The target is the aromatic-ring-hydroxylating dioxygenase subunit beta from Acidianus: MQSLENIEMYLNYDKNEVSENEYIKIVRFLNREAELLEYHNYIDWLDLLHPDMEYIVLVRELKDKKDKSMSNGLVIYDKINTIKIKIDRLNSNDAWSDNPPSVSKYLITNTLAYNFLDYYLARSNVLFIKYRSTDLMYLSYKRVDIISKNMKLVKRIVLPDVHSINLQDLTYFL

We start from this 63-residue minibinder: DDDPDLFFLMEPPEKDGEPEFRLSVVANGEEFPIDPADISPDMTVAEAMAVGREVARRELAKR

A model of the two together, with the target as the first chain:
């Protein structure tokens, strides 16, 4: 998994800030993308994804001592075909268990955006809120988005801030 | 370093009717599946990783 070897570079990238107009365009893209996910509009959401899309989630294990390595954790690494399979499961004809649909919110904050090679790199803090049946779930994470100049999502790297996450909570797109 | 390098890979299932995901442990570059009967959606990541460490321990002992 080559993208995992480069995670520290993405987290620390801070060169060539985008222009104000580019920043607004990037933020609008991320807000629209999040709105599609909130409405469970996975068909239109998929249209925002580049064919070479890589979706990466890294959940680090809590240690009783110092945490030295990103290799100690749970990894999700999805390409476009896997993303389509997940959409099929979320977009189910049998999804009465999600009827009425659960309420989801993505609060995207503190976005910084840079020119990165032939792409944009946007780094954000996100608070994801999901209201299910009898409970309310929160998940906060750092997120890095690589976006093509024609506004397709090329890579998403998600680094949750907490380690006590249920496996089912990782089945949502973050 | 005596501890193997471990990480856990979460993937969609290969067939309909399987659990919503499958887990494997990758130990020293080798991938070992975790039996779906030993995991559930309600587990935390920490609990699932404990299951996977036991799988890795057993599989590495076979070397």
């Amino acid at each position: 998994m080559q993208s995992l070897e480069n995670i520290e570079m993405y987290l620390n990238y801070d060169k060539n800030e985008v222009s104000e107009n580019e920043y607004i365009k990037i933020v609008r893209f991320l807000n629209r993308e999040a709105e599609l996910l909130e409405y469970h509009n996975y068909i239109d959401w998929l249209d925002l994804l580049h064919p070479d899309m890589e979706y990466i989630v890294l959940v680090r294990e809590l240690k009783d001592k110092k945490d030295k390595s990103m290799s100690n954790g749970l990894v999700i690494y999805d390409k476009i075909n896997t993303i389509k399979i997940k959409i099929d499961r979320l977009n189910s004809n049998d999804a009465w268990s999600d009827n009425p649909p659960s309420v989801s919110k993505y609060l995207i904050t503190n976005t910084l955006a840079y020119n990165f090679l032939d792409y944009y790199l946007a780094r954000s803090n996100v608070l994801f809120i999901k209201y299910r049946s009898t409970d309310l779930m929160y998940l906060s994470y750092k997120r890095v988005d690589i976006i093509s100049k024609n506004m397709k999502l090329v890579k998403r790297i998600v680094l949750p801030d907490v380690h006590s996450i249920n496996l089912q909570d990782l089945t949502y797109f973050l | 370093d005596d501890d193997p390098d471990l990480f856990f890979l979460m993937e969609p299932p290969e067939k309909d009717g399987e659990p919503e995901f499958r887990l494997s442990v990758v130990a020293n570059g080798e991938e070992f599946p975790i039996d779906p009967a030993d995991i559930s959606p309600d587990m935390t990541v920490a609990e699932a990783m404990a299951v996977g460490r036991e799988v890795a321990r057993r599989e590495l002992a076979k070397r």

Every structure and binding effect here is computed, not measured.

Our first design puts phenylalanine in place of Leu6 and isoleucine in place of Phe7, and the model predicts far lower affinity than for the starting binder, our reference. Loop residue Leu6 only grazes the target, while Phe7, on the binder's first strand, rests against target Val75. Neither replacement finds a lasting contact, and the binder shifts.

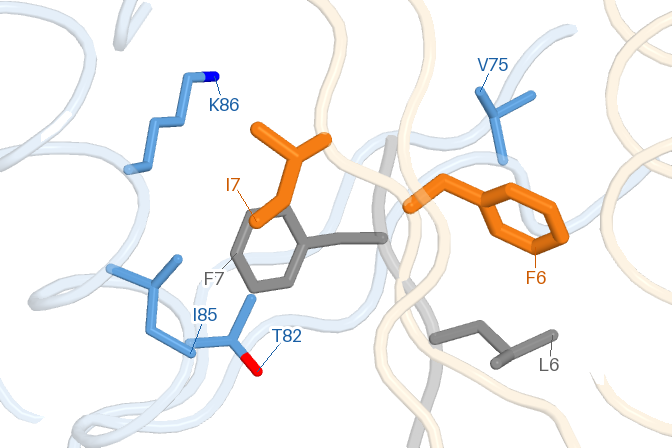
Phenylalanine in place of Leu6 and isoleucine in place of Phe7, with target Val75 and Thr82 and the old binder overlaid on the new pose (old side chains gray, new orange, target blue). Only one of the repeated predictions is pictured each time, with dashes for its possible hydrogen bonds; the text follows the consensus of the predictions, so the two can differ.

With valine in place of Met10 and tyrosine in place of Val45, the computed result is a large loss in binding. In the reference, the strand's Met10 nestles against target Leu74, Ile76 and Leu170, and Val45, on the first helix, against target Val59, Leu74 and Ile165. The variant cannot be placed reliably, so either change could be the trouble.

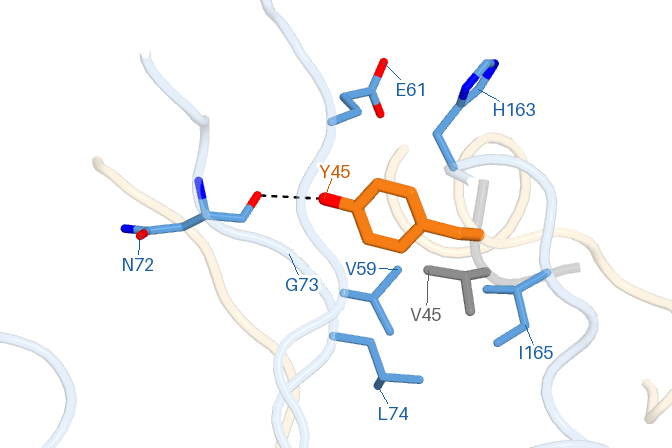
Tyrosine in place of Val45, with target Val59, Leu74 and Ile165.

Tyrosine in place of both Met10 and Phe21 leaves the predicted hold far looser. The binder moves: position 10 trades its hydrophobic partners for target Arg89, and loop position 21 goes from target Leu167 to Thr171. Rings with polar tips may suit those greasy surfaces poorly.

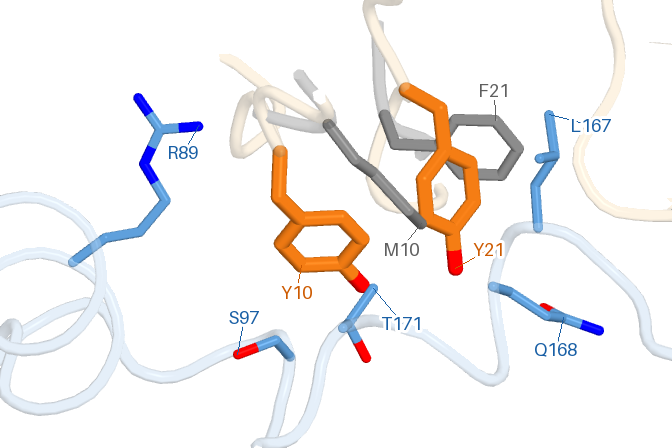
Tyrosine in place of Met10 and Phe21, with target Arg89, Leu167 and Thr171 and the old binder overlaid on the new pose.

The design with isoleucine in place of Glu20 and tryptophan in place of Met43 is expected to be a far weaker binder. Both loop positions gain side-chain contact, the isoleucine with target Gln168 and the tryptophan with target Leu167. But binder Pro41 loses its backbone hydrogen bond to that leucine, perhaps because added bulk distorts the loop.

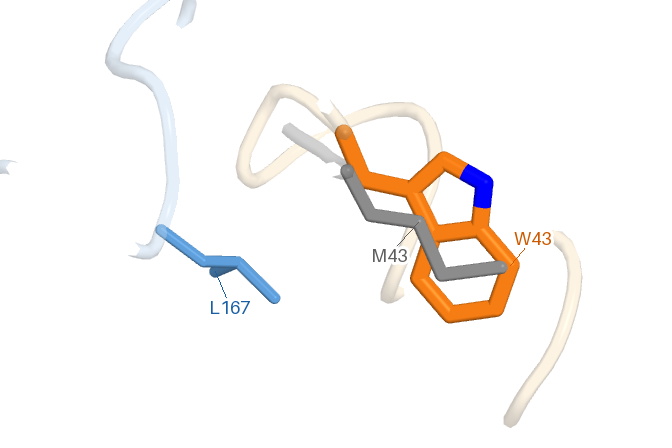
Tryptophan in place of Met43, beside target Leu167.

With glutamate in place of Asp16 and proline in place of Ala48, modelled binding is reduced. Loop residue Asp16 forms a salt bridge with target Arg89, which glutamate fails to keep despite its identical charge. Proline still touches target Leu167, but may strain the binder's helix, where neighbouring Met49 loses contact with target Glu61.

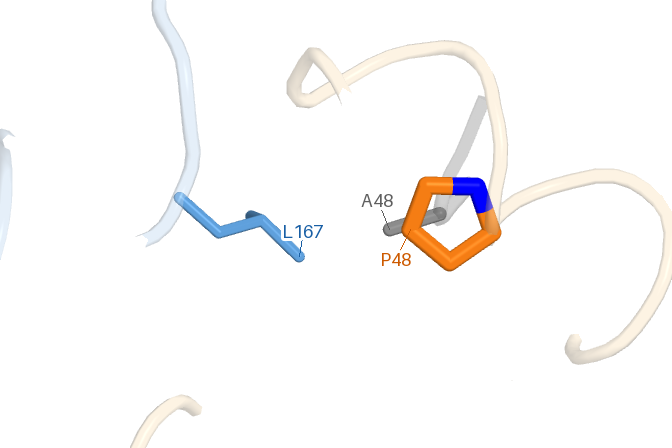
Proline in place of Ala48, beside target Leu167.

Per the model, lysine in place of Met10 with alanine in place of Pro41 probably lowers affinity. Lysine keeps none of methionine's contacts, plausibly because charge is costly to bury. The binder's strand slips, with Phe7 taking over from Phe8 in pairing with target Gly73 and Val75. Alanine keeps the backbone bond to target Gln168 but loses that to Leu167.

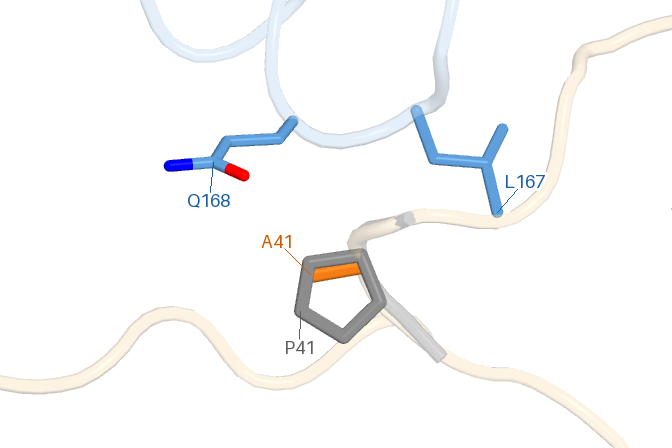
Alanine in place of Pro41, with target Leu167 and Gln168.

For serine in place of Pro13 with arginine in place of Met49, the prediction is a large loss in binding. Serine gives up the loop's contact with target Arg89. Where methionine lay against target Glu61 and Gly73, arginine forms a salt bridge to Glu61 and hydrogen bonds to the backbone of Val59 and Gly73. Yet the binder moves, and its Phe8 and Met10 both leave target Leu74, which may outweigh the new bonds.

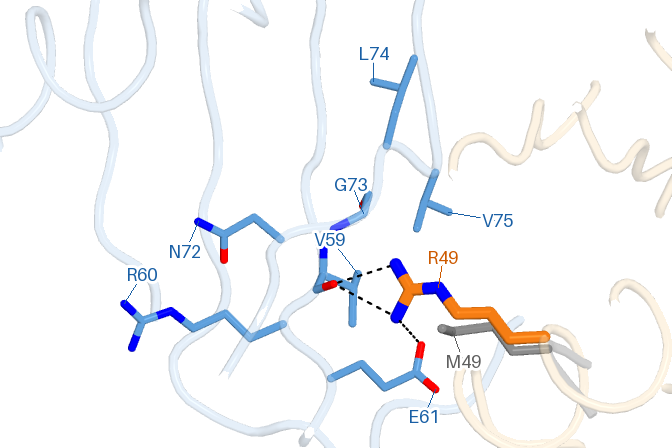
Arginine in place of Met49, with target Val59, Glu61 and Gly73.

Leucine in place of Phe8 with alanine in place of Pro41 leaves the predicted hold tighter, and this becomes the reference. Leucine preserves the backbone bonds to target Gly73 and Val75 and the contact with Leu74. Alanine keeps the backbone bonds to target Leu167 and Gln168, though it loses proline's packing against the latter. These contacts don't explain the gain, and we can't credit either change alone.

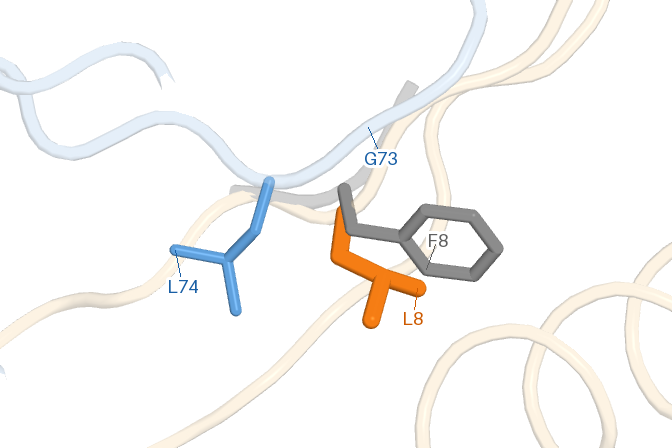
Leucine in place of Phe8, with target Gly73 and Leu74.

The design with isoleucine in place of Leu6 and arginine in place of Pro12 is modelled as a weaker binder. Position 6 still just brushes the target. Loop residue Pro12 rested against target Thr82 and Lys86; arginine gains a salt bridge to target Asp78, but brings positive charge close to Lys86. That repulsion may matter, as may binder Pro13 leaving target Arg89.

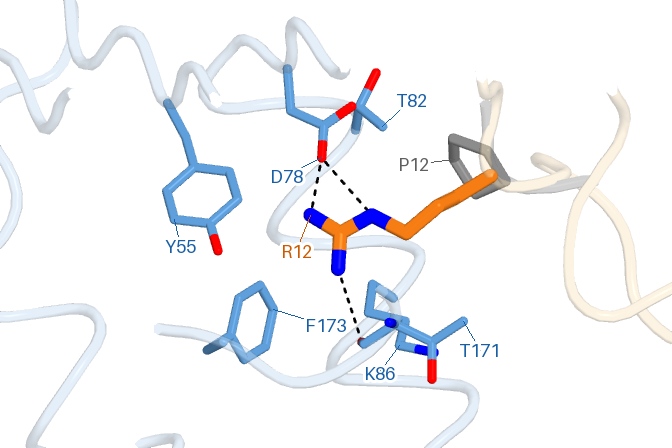
Arginine in place of Pro12, with target Asp78, Thr82 and Lys86.

With arginine in place of Leu6 and valine in place of Ala41, computed binding is greatly reduced. Arginine, like leucine, hardly meets the target. Valine leans on target Gln168 but loses the backbone bond to Leu167, perhaps because a branched side chain fits this loop poorly. Binder Asp16 also loses its salt bridge.

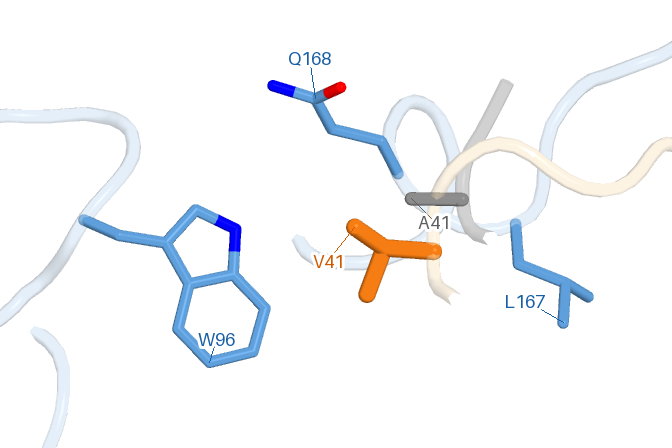
Valine in place of Ala41, with target Trp96, Leu167 and Gln168.

According to the model, tyrosine in place of both Leu8 and Met49 probably lowers affinity by a wide margin. Leu8 lay against target Leu74, and Met49 against target Glu61 and Gly73. No trustworthy arrangement emerges for the variant, so we can't tell what either ring does.

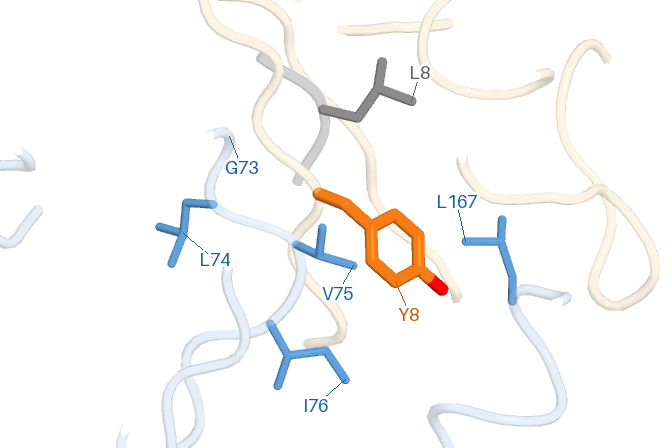
Tyrosine in place of Leu8, with target Gly73, Leu74 and Val75.

For asparagine in place of Phe21 with lysine in place of Met49, the computed result is a loss in binding. Lysine keeps methionine's contacts and forms a salt bridge to target Glu61, but binder Arg53 loses its own bridge there, and Asp16 its bridge to target Arg89. Small, polar asparagine no longer covers target Leu167, which may add to the cost.

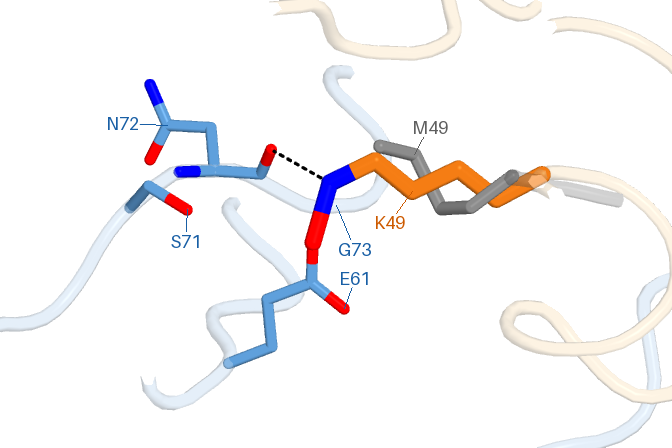
Lysine in place of Met49, with target Glu61, Asn72 and Gly73.

Threonine in place of Leu6 with leucine in place of Met49 leaves the predicted hold about as it was, so the reference stays. Position 6 remains peripheral, and leucine only skims methionine's partners, target Glu61 and Gly73. Binder Met10 and Leu23 pick up target Leu167, possibly compensating.

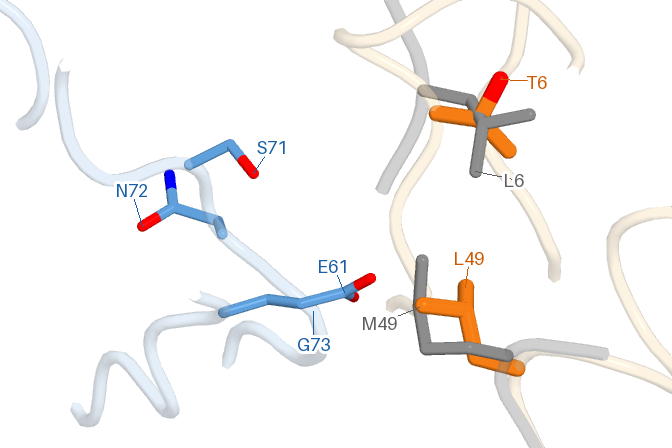
Leucine in place of Met49 and threonine in place of Leu6, with target Glu61, Asn72 and Gly73.

The design with phenylalanine in place of both Leu6 and Val45 is predicted to be a stronger binder, and becomes the reference. Phe6 settles against target Asn72 and bonds to it through the binder's backbone. Phe45 keeps the backbone bond to target Ile165 and the contacts with Val59 and Leu74, while reaching Arg60, Glu61, Gly73 and His163. Binder Asp3 also gains a salt bridge to target Lys63. The ring at 45 plausibly fills space that valine left open, but we haven't seen that change alone.

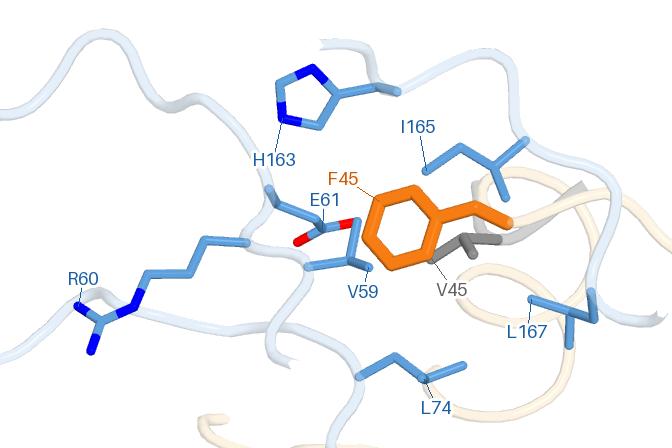
Phenylalanine in place of Val45, with target Val59, Glu61, Leu74 and His163.

With glutamate in place of Leu8 and alanine in place of Leu9, modelled binding falls steeply. Leu9 only grazed target Val75, whereas Leu8 sat against target Leu74. The variant's placement is uncertain, but charge beside that leucine is a likely liability, and alanine may also weaken the binder's strand.

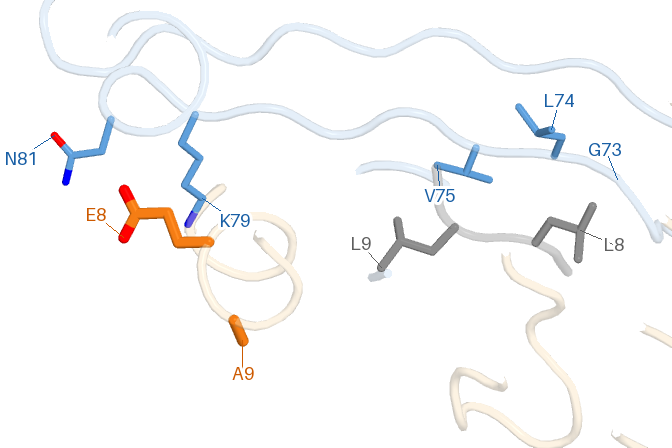
Glutamate in place of Leu8 and alanine in place of Leu9, overlaid on the earlier pose, with target Gly73, Leu74 and Val75.

Per the model, serine in place of Pro13 with valine in place of Met43 probably makes little difference to affinity, and the reference stays. Serine loosens the contact with target Arg89, but the backbones of binder Glu18 and Pro19 now bond to it. Valine keeps the backbone bond to target Leu167 and adds side-chain contact, while binder Ala48 withdraws from it. These exchanges may cancel.

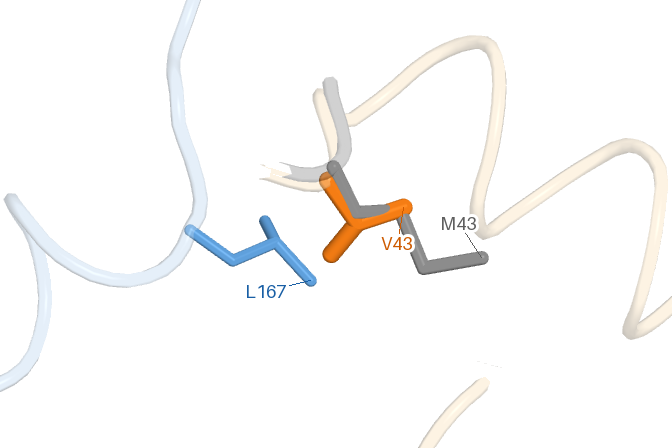
Valine in place of Met43, beside target Leu167.

So our best design, predicted to bind far better than the start, carries Phe6, Leu8, Ala41 and Phe45: DDDPDFFLLMEPPEKDGEPEFRLSVVANGEEFPIDPADISADMTFAEAMAVGREVARRELAKR

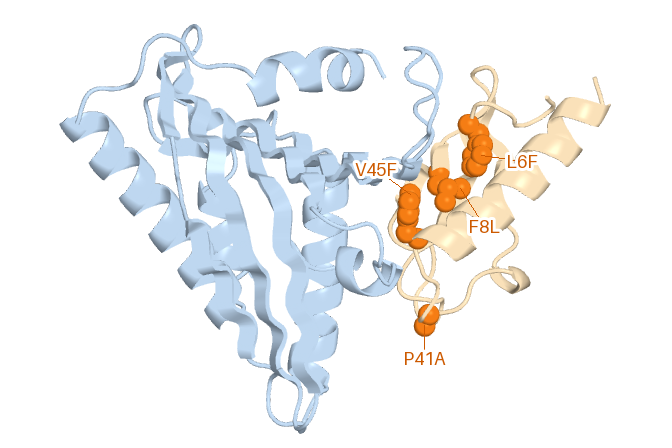
The whole final complex, with the target pale blue, the binder pale orange and the side chains that differ from the start as orange spheres.

What does this target want? The predictions favor a binder strand paired with target Gly73 and Val75, with hydrophobic side chains along it: Phe7 against target Val75, Leu8 against Leu74, and Met10 among Leu74, Ile76, Leu167 and Leu170. They favor nonpolar cover for target Leu167 from binder Phe21, Leu23 and Ala48, with alanine at 41 and a backbone bond from 43. Phenylalanines at 6 and 45 do well as a pair. Around the edge, the best design keeps binder Pro12 and salt bridges from binder Asp3, Asp16 and Arg53 to target Lys63, Arg89 and Glu61, respectively.

Because changes came in pairs, what to avoid is an inference: charge or tyrosine at 8 and 10, polar residues at 21, positive charge beside target Lys86, valine at 41, tryptophan at 43, and proline in the helix. And in these predictions, a new salt bridge is no bargain when established contacts are lost along the way.